# Side-chain replacements in a minibinder against a Shewanella fumarate reductase

The target is the fumarate reductase flavoprotein subunit from Shewanella.

Target sequence: MNKFILQNILLAMALTVFANGAIAADKSLGNTHKAAGVECSDCHETKPPQAVPMFKCLECHDTKELAETTKNVMPTNPHENRHFSTETDCTYCHNQHKASENYCGSCHLRFDFVVP

Starting binder: SEVLREEIRYYRRTIRRLRRRLAKALIRKALGIDPAKAERQEKLLIYRIKMARKKLKELQAALAAQ

The two are predicted to dock like this:
Amino acid sequence: MNKFILQNILLAMALTVFANGAIAADKSLGNTHKAAGVECSDCHETKPPQAVPMFKCLECHDTKELAETTKNVMPTNPHENRHFSTETDCTYCHNQHKASENYCGSCHLRFDFVVP
Amino acid sequence: SEVLREEIRYYRRTIRRLRRRLAKALIRKALGIDPAKAERQEKLLIYRIKMARKKLKELQAALAAQ
């Protein structure tokens, strides 16, 4: 009887560990899009896949709407600036298949916002 | 300009393709074929058609202003 109880506890613990690991592996922006139903061919037009140009992002995302939604982000709006207005290349910051980066931070040390 | 007319053609083709995909998702949902996935596709494609129509309208207005 105690063997069966212990075995069930160990199986439950093992399942919890796998579930948590799977959740952590799904955090990339590319996996977020896939979970929403976006297919690889919705971004990549060639085989083998090539780097995806900004206009593919803009099929679904509007630069002026993005700037409006982030207008109150401190210390600056990440989607509107004097270098590029609202037209900064999305891929300078956002990465679909690895961690995104704060492109502005290489020059603007106090711009410490997190890029999804 | 020729660039604007090419972009307009691109978005017209895109909207037709997205509408065909939406019809497929609606049929799959009605038939119970992977209905959770079909519903995600339906919602996504409705949104994508909306955005593509918005872009097309903006391009058509830009062409008319030339």

All structures and binding outcomes here are computed, and none has been measured.

## Step 1: Q41→R

The starting design is the first parent, the design to beat. Its Q41, on helix 2, hydrogen-bonds to the backbone of target G37. What Q41→R does to predicted binding is weaken it.

R41 keeps that bond and forms salt bridges with target E39 and D42. However, binder R21 loses target E39, and binder Y47 and M51 stop packing against target C60. The arginines may compete for one acidic patch.

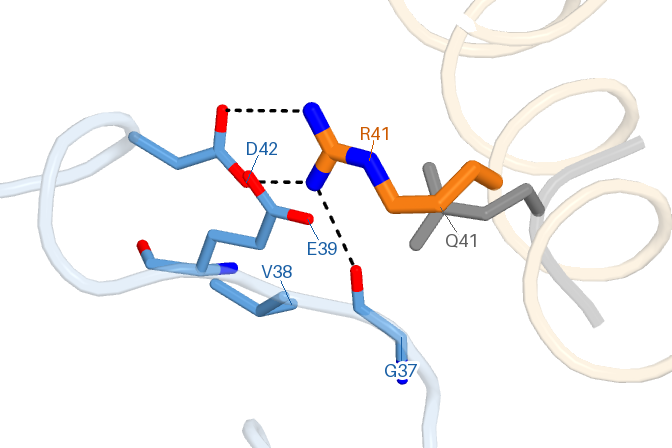
Q41→R beside target G37, V38, E39 and D42, with the old side chain gray, the new one orange and target residues blue. These views use one predicted model apiece and draw its polar contacts as dashes; the text follows the consensus of the predictions, so the two can differ.

## Step 2: Q41→E/Y47→K/M51→R/K55→E

On helix 2, Q41 bonds to target G37, Y47 and M51 lie against target C60, and K55 has no steady partner. The sequence containing these replacements is predicted to bind far more loosely.

The variant cannot be placed reliably. Adding glutamates near an acidic surface may hurt, though no replacement is isolated.

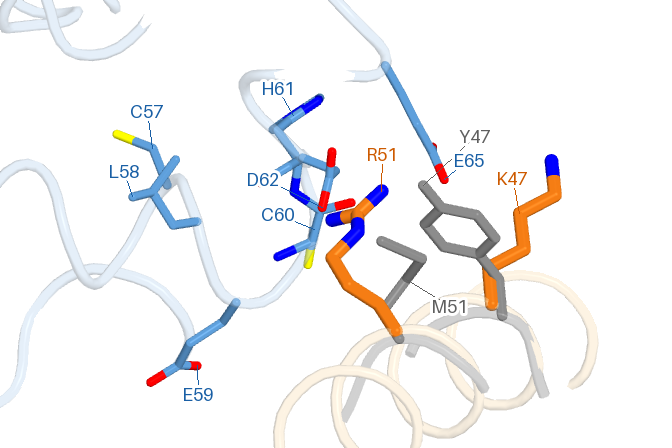
M51→R and Y47→K, overlaid on the parent's pose, near target C60, D62 and E65.

## Step 3: Y11→L/Q41→R/K54→R/K55→L

Binder Y11 grazes target E59, Q41 bonds to target G37, K54 pairs with target D62 and E65, and K55 is unengaged. The computed binding outcome, compared with the parent, is a large loss.

No dependable arrangement emerges, so contacts cannot explain the result.

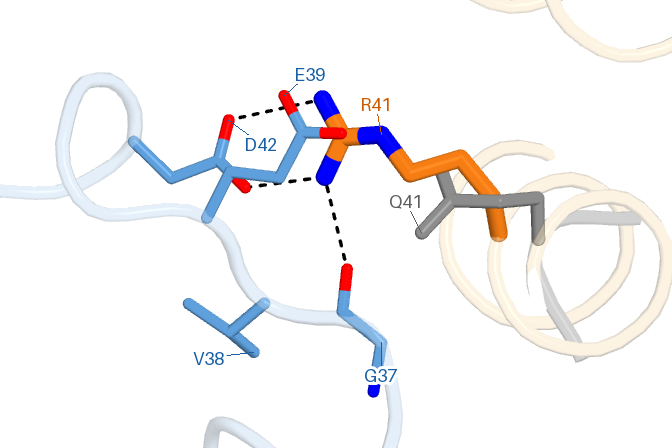
Q41→R with target G37, V38, E39 and D42.

## Step 4: R21→K

R21, on binder helix 1, forms salt bridges with target E39 and D42. Predicted affinity (R21→K): a decline from the parent.

K21 keeps target D42 and bonds to target S41, but gives up E39. Binder Y10 and M51 lose packing, and Q41 trades target G37 for E39. These losses probably outweigh the new polar contacts.

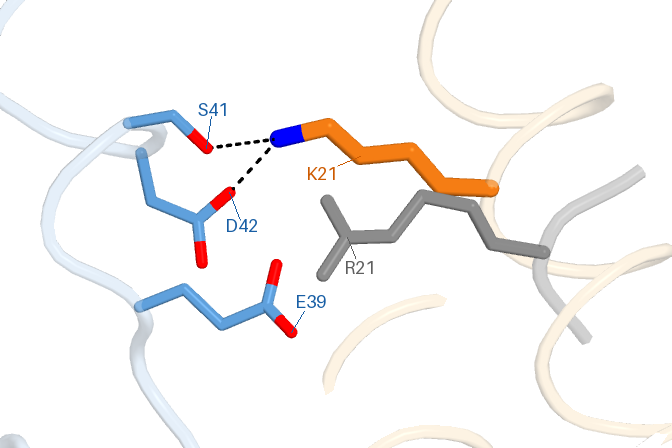
R21→K with target E39, S41 and D42.

## Step 5: T14→Q

T14, on binder helix 1, makes no lasting target contact. What T14→Q does to modelled binding is leave it about as it is, and the parent stays.

Q14 only brushes target E59, apparently too lightly to matter.

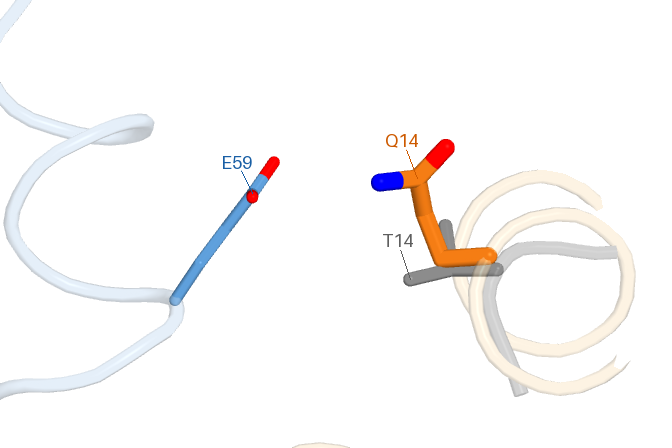
T14→Q beside target E59.

## Step 6: R21→K/Q41→R/R48→M/K50→A

Binder R21 pairs with target E39 and D42, and Q41 bonds to target G37. On helix 2, R48 lies against target D42 and C60 and salt-bridges the former, while K50 has no steady partner. The sequence containing these replacements is predicted to bind more tightly and becomes the parent.

K21 engages target S41 and D42, R41 engages target G37, E39 and D42, and M48 preserves the packing without the charge. A50 remains unengaged. Since R21→K and Q41→R each hurt alone, context matters: perhaps K21 leaves target E39 to R41, while M48 eases the crowding of positive charge. No replacement can take sole credit.

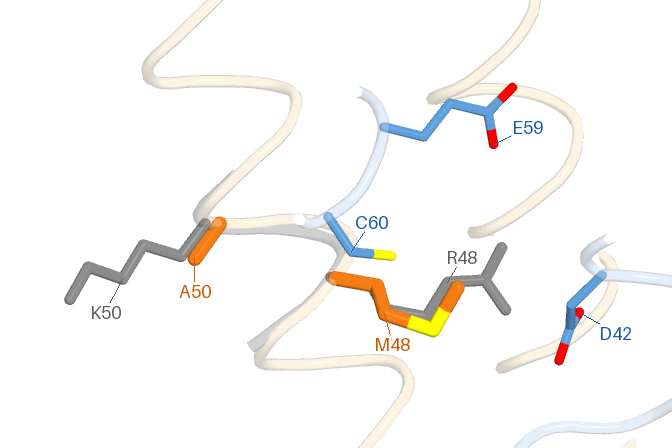
R48→M and K50→A with target D42, E59 and C60.

## Step 7: L44→I

L44, on binder helix 2, rests against target G37 and V38. The predicted binding outcome, relative to the parent, is a gain, and I44 is carried forward.

I44 sits against target A36 and G37 instead. Isoleucine branches closer to the backbone, which may better fit the small residues at this helix-to-loop junction.

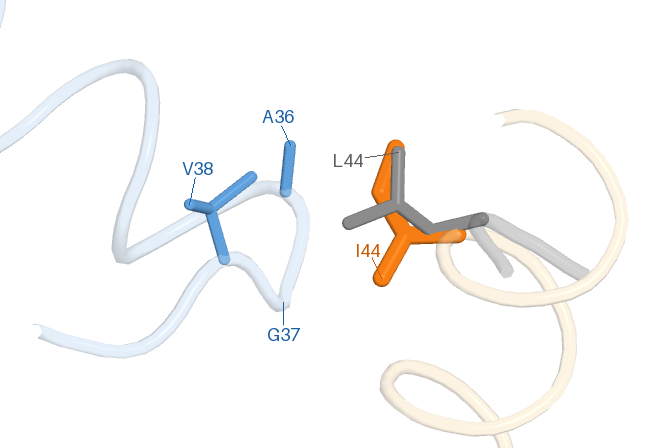
L44→I against target A36, G37 and V38.

## Step 8: R41→K

Binder R41 bonds to the target's G37 backbone and pairs with its E39 and D42. Computed affinity (R41→K): a steep decline from the parent.

K41 retains only target E39. Charge alone seems insufficient, as arginine's broad guanidinium group can span partners that lysine's amine misses.

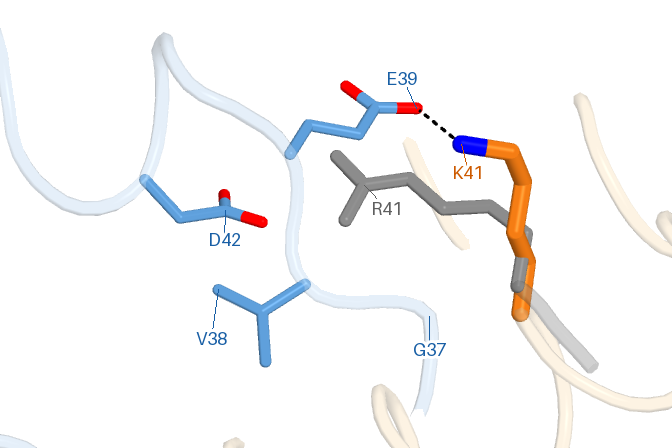
R41→K with target G37, V38, E39 and D42.

## Step 9: Y10→W

Y10, on binder helix 1, nestles against target F55 and E59 and hydrogen-bonds to the latter. What Y10→W does to predicted binding is weaken it greatly.

W10 touches both residues but lacks the hydrogen bond, and binder Y11 and T14 lose target E59. The missing hydroxyl and the bulkier ring may both contribute.

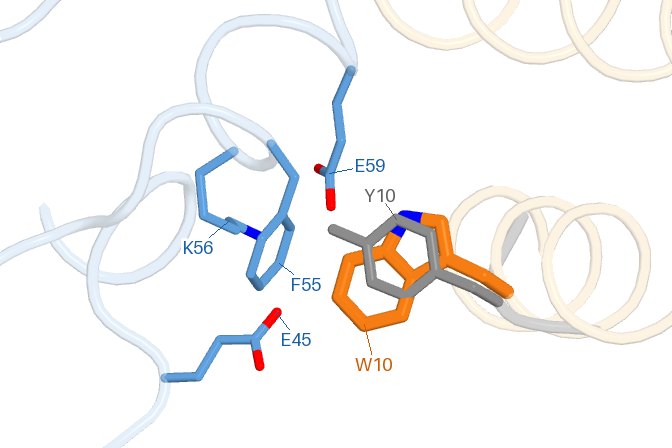
Y10→W among target E45, F55, K56 and E59.

## Step 10: K21→R/R41→K/M51→R/K55→Q

In the parent, K21 holds target S41 and D42, R41 spans target G37, E39 and D42, M51 touches target C60, and K55 now pairs with target D62. The sequence containing these replacements is expected to bind far more loosely.

The binder shifts. R21 pairs with target E39 and D42, and R51 bonds to the target backbone from L58 to H61, but K41 keeps only target E39 and Q55 is unengaged. R41→K, costly alone, probably contributes to the loss.

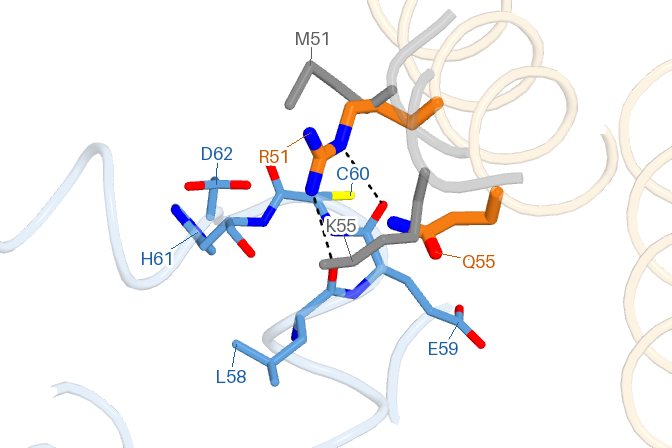
M51→R and K55→Q beside target L58 through D62.

## Step 11: Y11→L/K21→Q/R41→H/M51→Y

Binder Y11 leans on target E59 and M51 on target C60, while K21 and R41 share target D42 and bond to its neighbours. The modelled binding outcome, against the parent, is a large loss.

The variant's placement is uncertain. Removing positive charge from the acidic patch is a plausible cause.

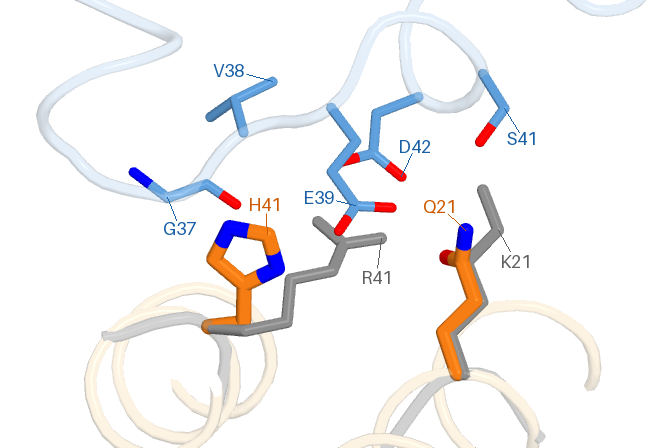
R41→H and K21→Q, overlaid on the parent's pose, with target G37, E39, S41 and D42.

## Step 12: K21→N

Binder K21 bonds to the backbone and side chain of target S41 and pairs with target D42. Predicted affinity (K21→N): a sharp decline from the parent.

N21 scarcely reaches target D42, and binder Y11 loses target E59. Asparagine is uncharged and probably too short for this site.

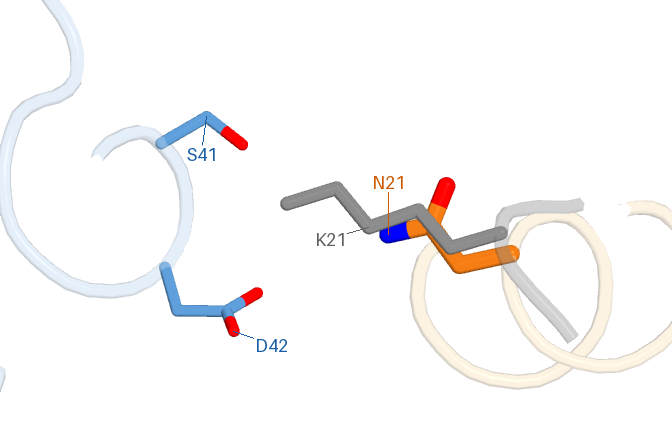
K21→N with target S41 and D42.

## Step 13: T14→R/K21→S/R40→W/M48→Y

Binder T14 touches target E59, K21 holds target S41 and D42, R40 skims target A35 through G37, and M48 lies against target D42 and C60. What these replacements do to computed binding is weaken it severely.

No trustworthy pose results. Losing the lysine may combine with crowding from the larger side chains.

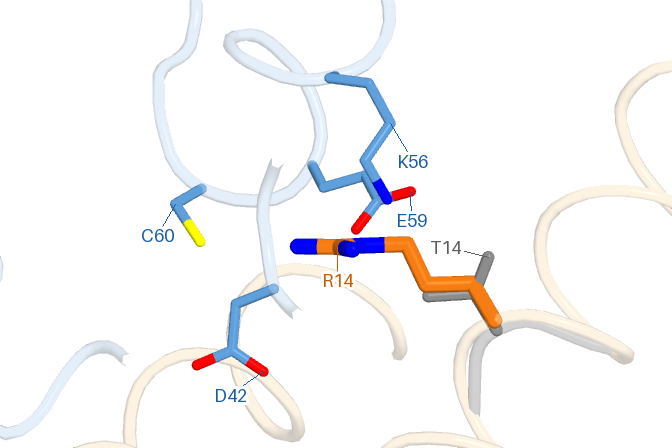
T14→R, overlaid on the parent's pose, near target D42, K56, E59 and C60.

## Step 14: K21→Q

Binder K21 links target S41 and D42 through its amine. The sequence containing K21→Q is predicted to bind far more loosely.

The binder finds no reliable position. Glutamine is longer than asparagine and can still hydrogen-bond, so the missing charge looks like their shared problem.

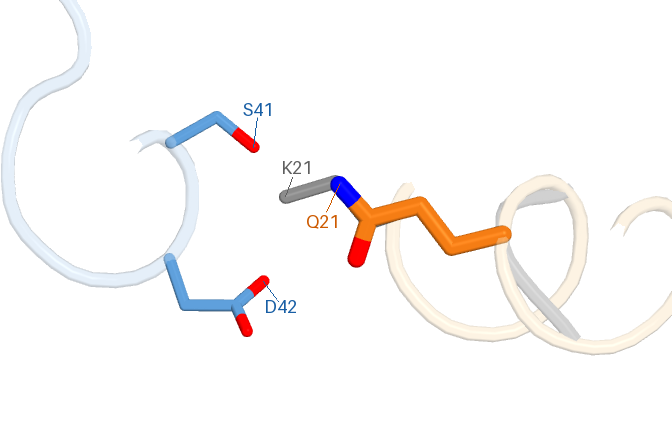
K21→Q, overlaid on the parent's pose, with target S41 and D42.

## Step 15: R17→E/K21→H/R41→L/K54→H

All these binder residues form salt bridges: R17 with target E45 and E59, K21 with target D42, R41 with target E39 and D42, and K54 with target E65. The predicted binding outcome, compared with the parent, is a large loss.

The binder adopts a different pose, with H21 against target C107, L41 against target S106, and E17 and H54 unengaged. Lost charge complementarity probably releases the original site.

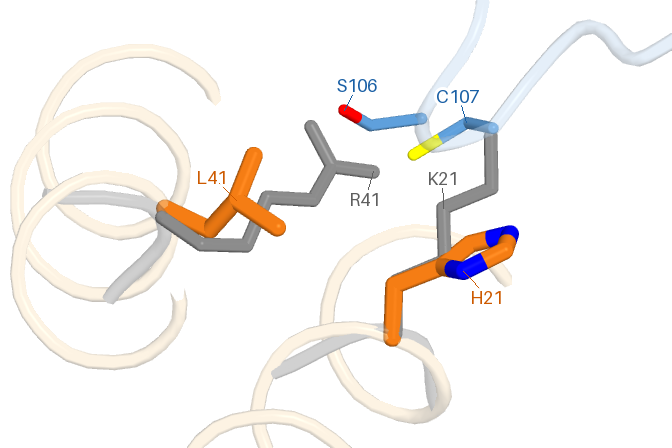
R41→L and K21→H with target S106 and C107, the parent overlaid on the new pose.

## Step 16: Y10→K

Binder Y10 lies against target F55 and bonds to target E59. Modelled affinity (Y10→K): a decline from the parent.

K10 merely grazes target F55, while binder T14 gains a hydrogen bond to target E59. That compensation may explain why lysine costs less than tryptophan.

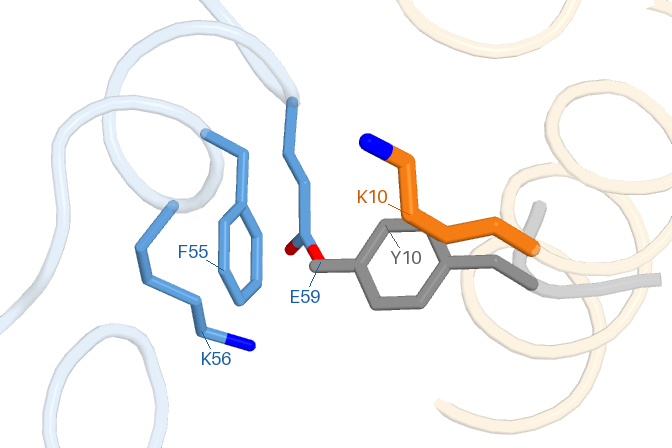
Y10→K with target F55, K56 and E59.

## Step 17: T14→Q

In this parent, T14 rests against target E59. What T14→Q does to predicted binding is leave it roughly unchanged, so T14 stays.

Q14 bonds to target E45 and binder M48 gains target V38, but binder R17 loses its salt bridge to target E59. The changes appear to cancel.

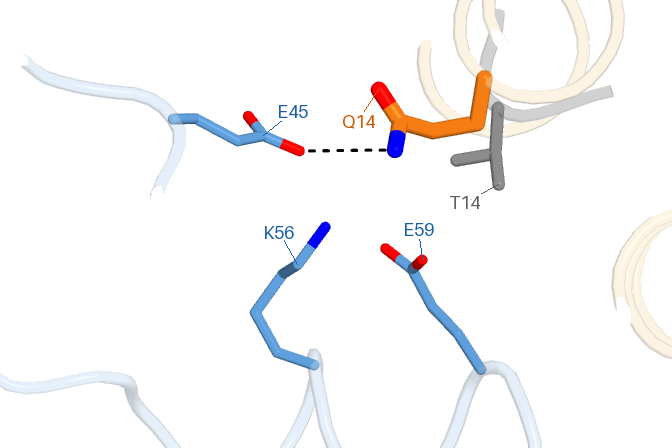
T14→Q with target E45, K56 and E59.

## The final design and what the target favors

The best design carries R21→K/Q41→R/L44→I/R48→M/K50→A, from steps 6 and 7, and is predicted to bind far better than the start.

Final binder: SEVLREEIRYYRRTIRRLRRKLAKALIRKALGIDPAKAERREKILIYMIAMARKKLKELQAALAAQ

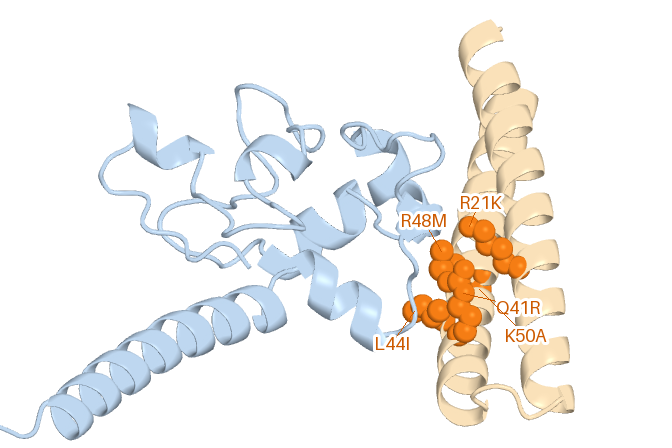
The final complex, with the target pale blue, the binder pale orange and side chains that differ from the start as orange spheres.

The predictions favor well-placed positive charge against this acidic surface. Binder position 21 suits lysine, reaching target S41 and D42, and position 41 suits arginine, spanning target G37, E39 and D42. These pay off in a combination that includes M48 and A50, whereas each alone sets the starting design back. Binder R17, K54 and K55 supply further salt bridges, though none is tested alone.

For packing, the predictions favor tyrosine at binder position 10, against target F55 and E59, and isoleucine at 44, against target A36 and G37. Binder M48 and M51 cover target C60, and position 14 accepts threonine or glutamine. The changes to avoid are neutral residues at 21, lysine at 41, tryptophan or lysine at 10, and wholesale removal of the salt bridges.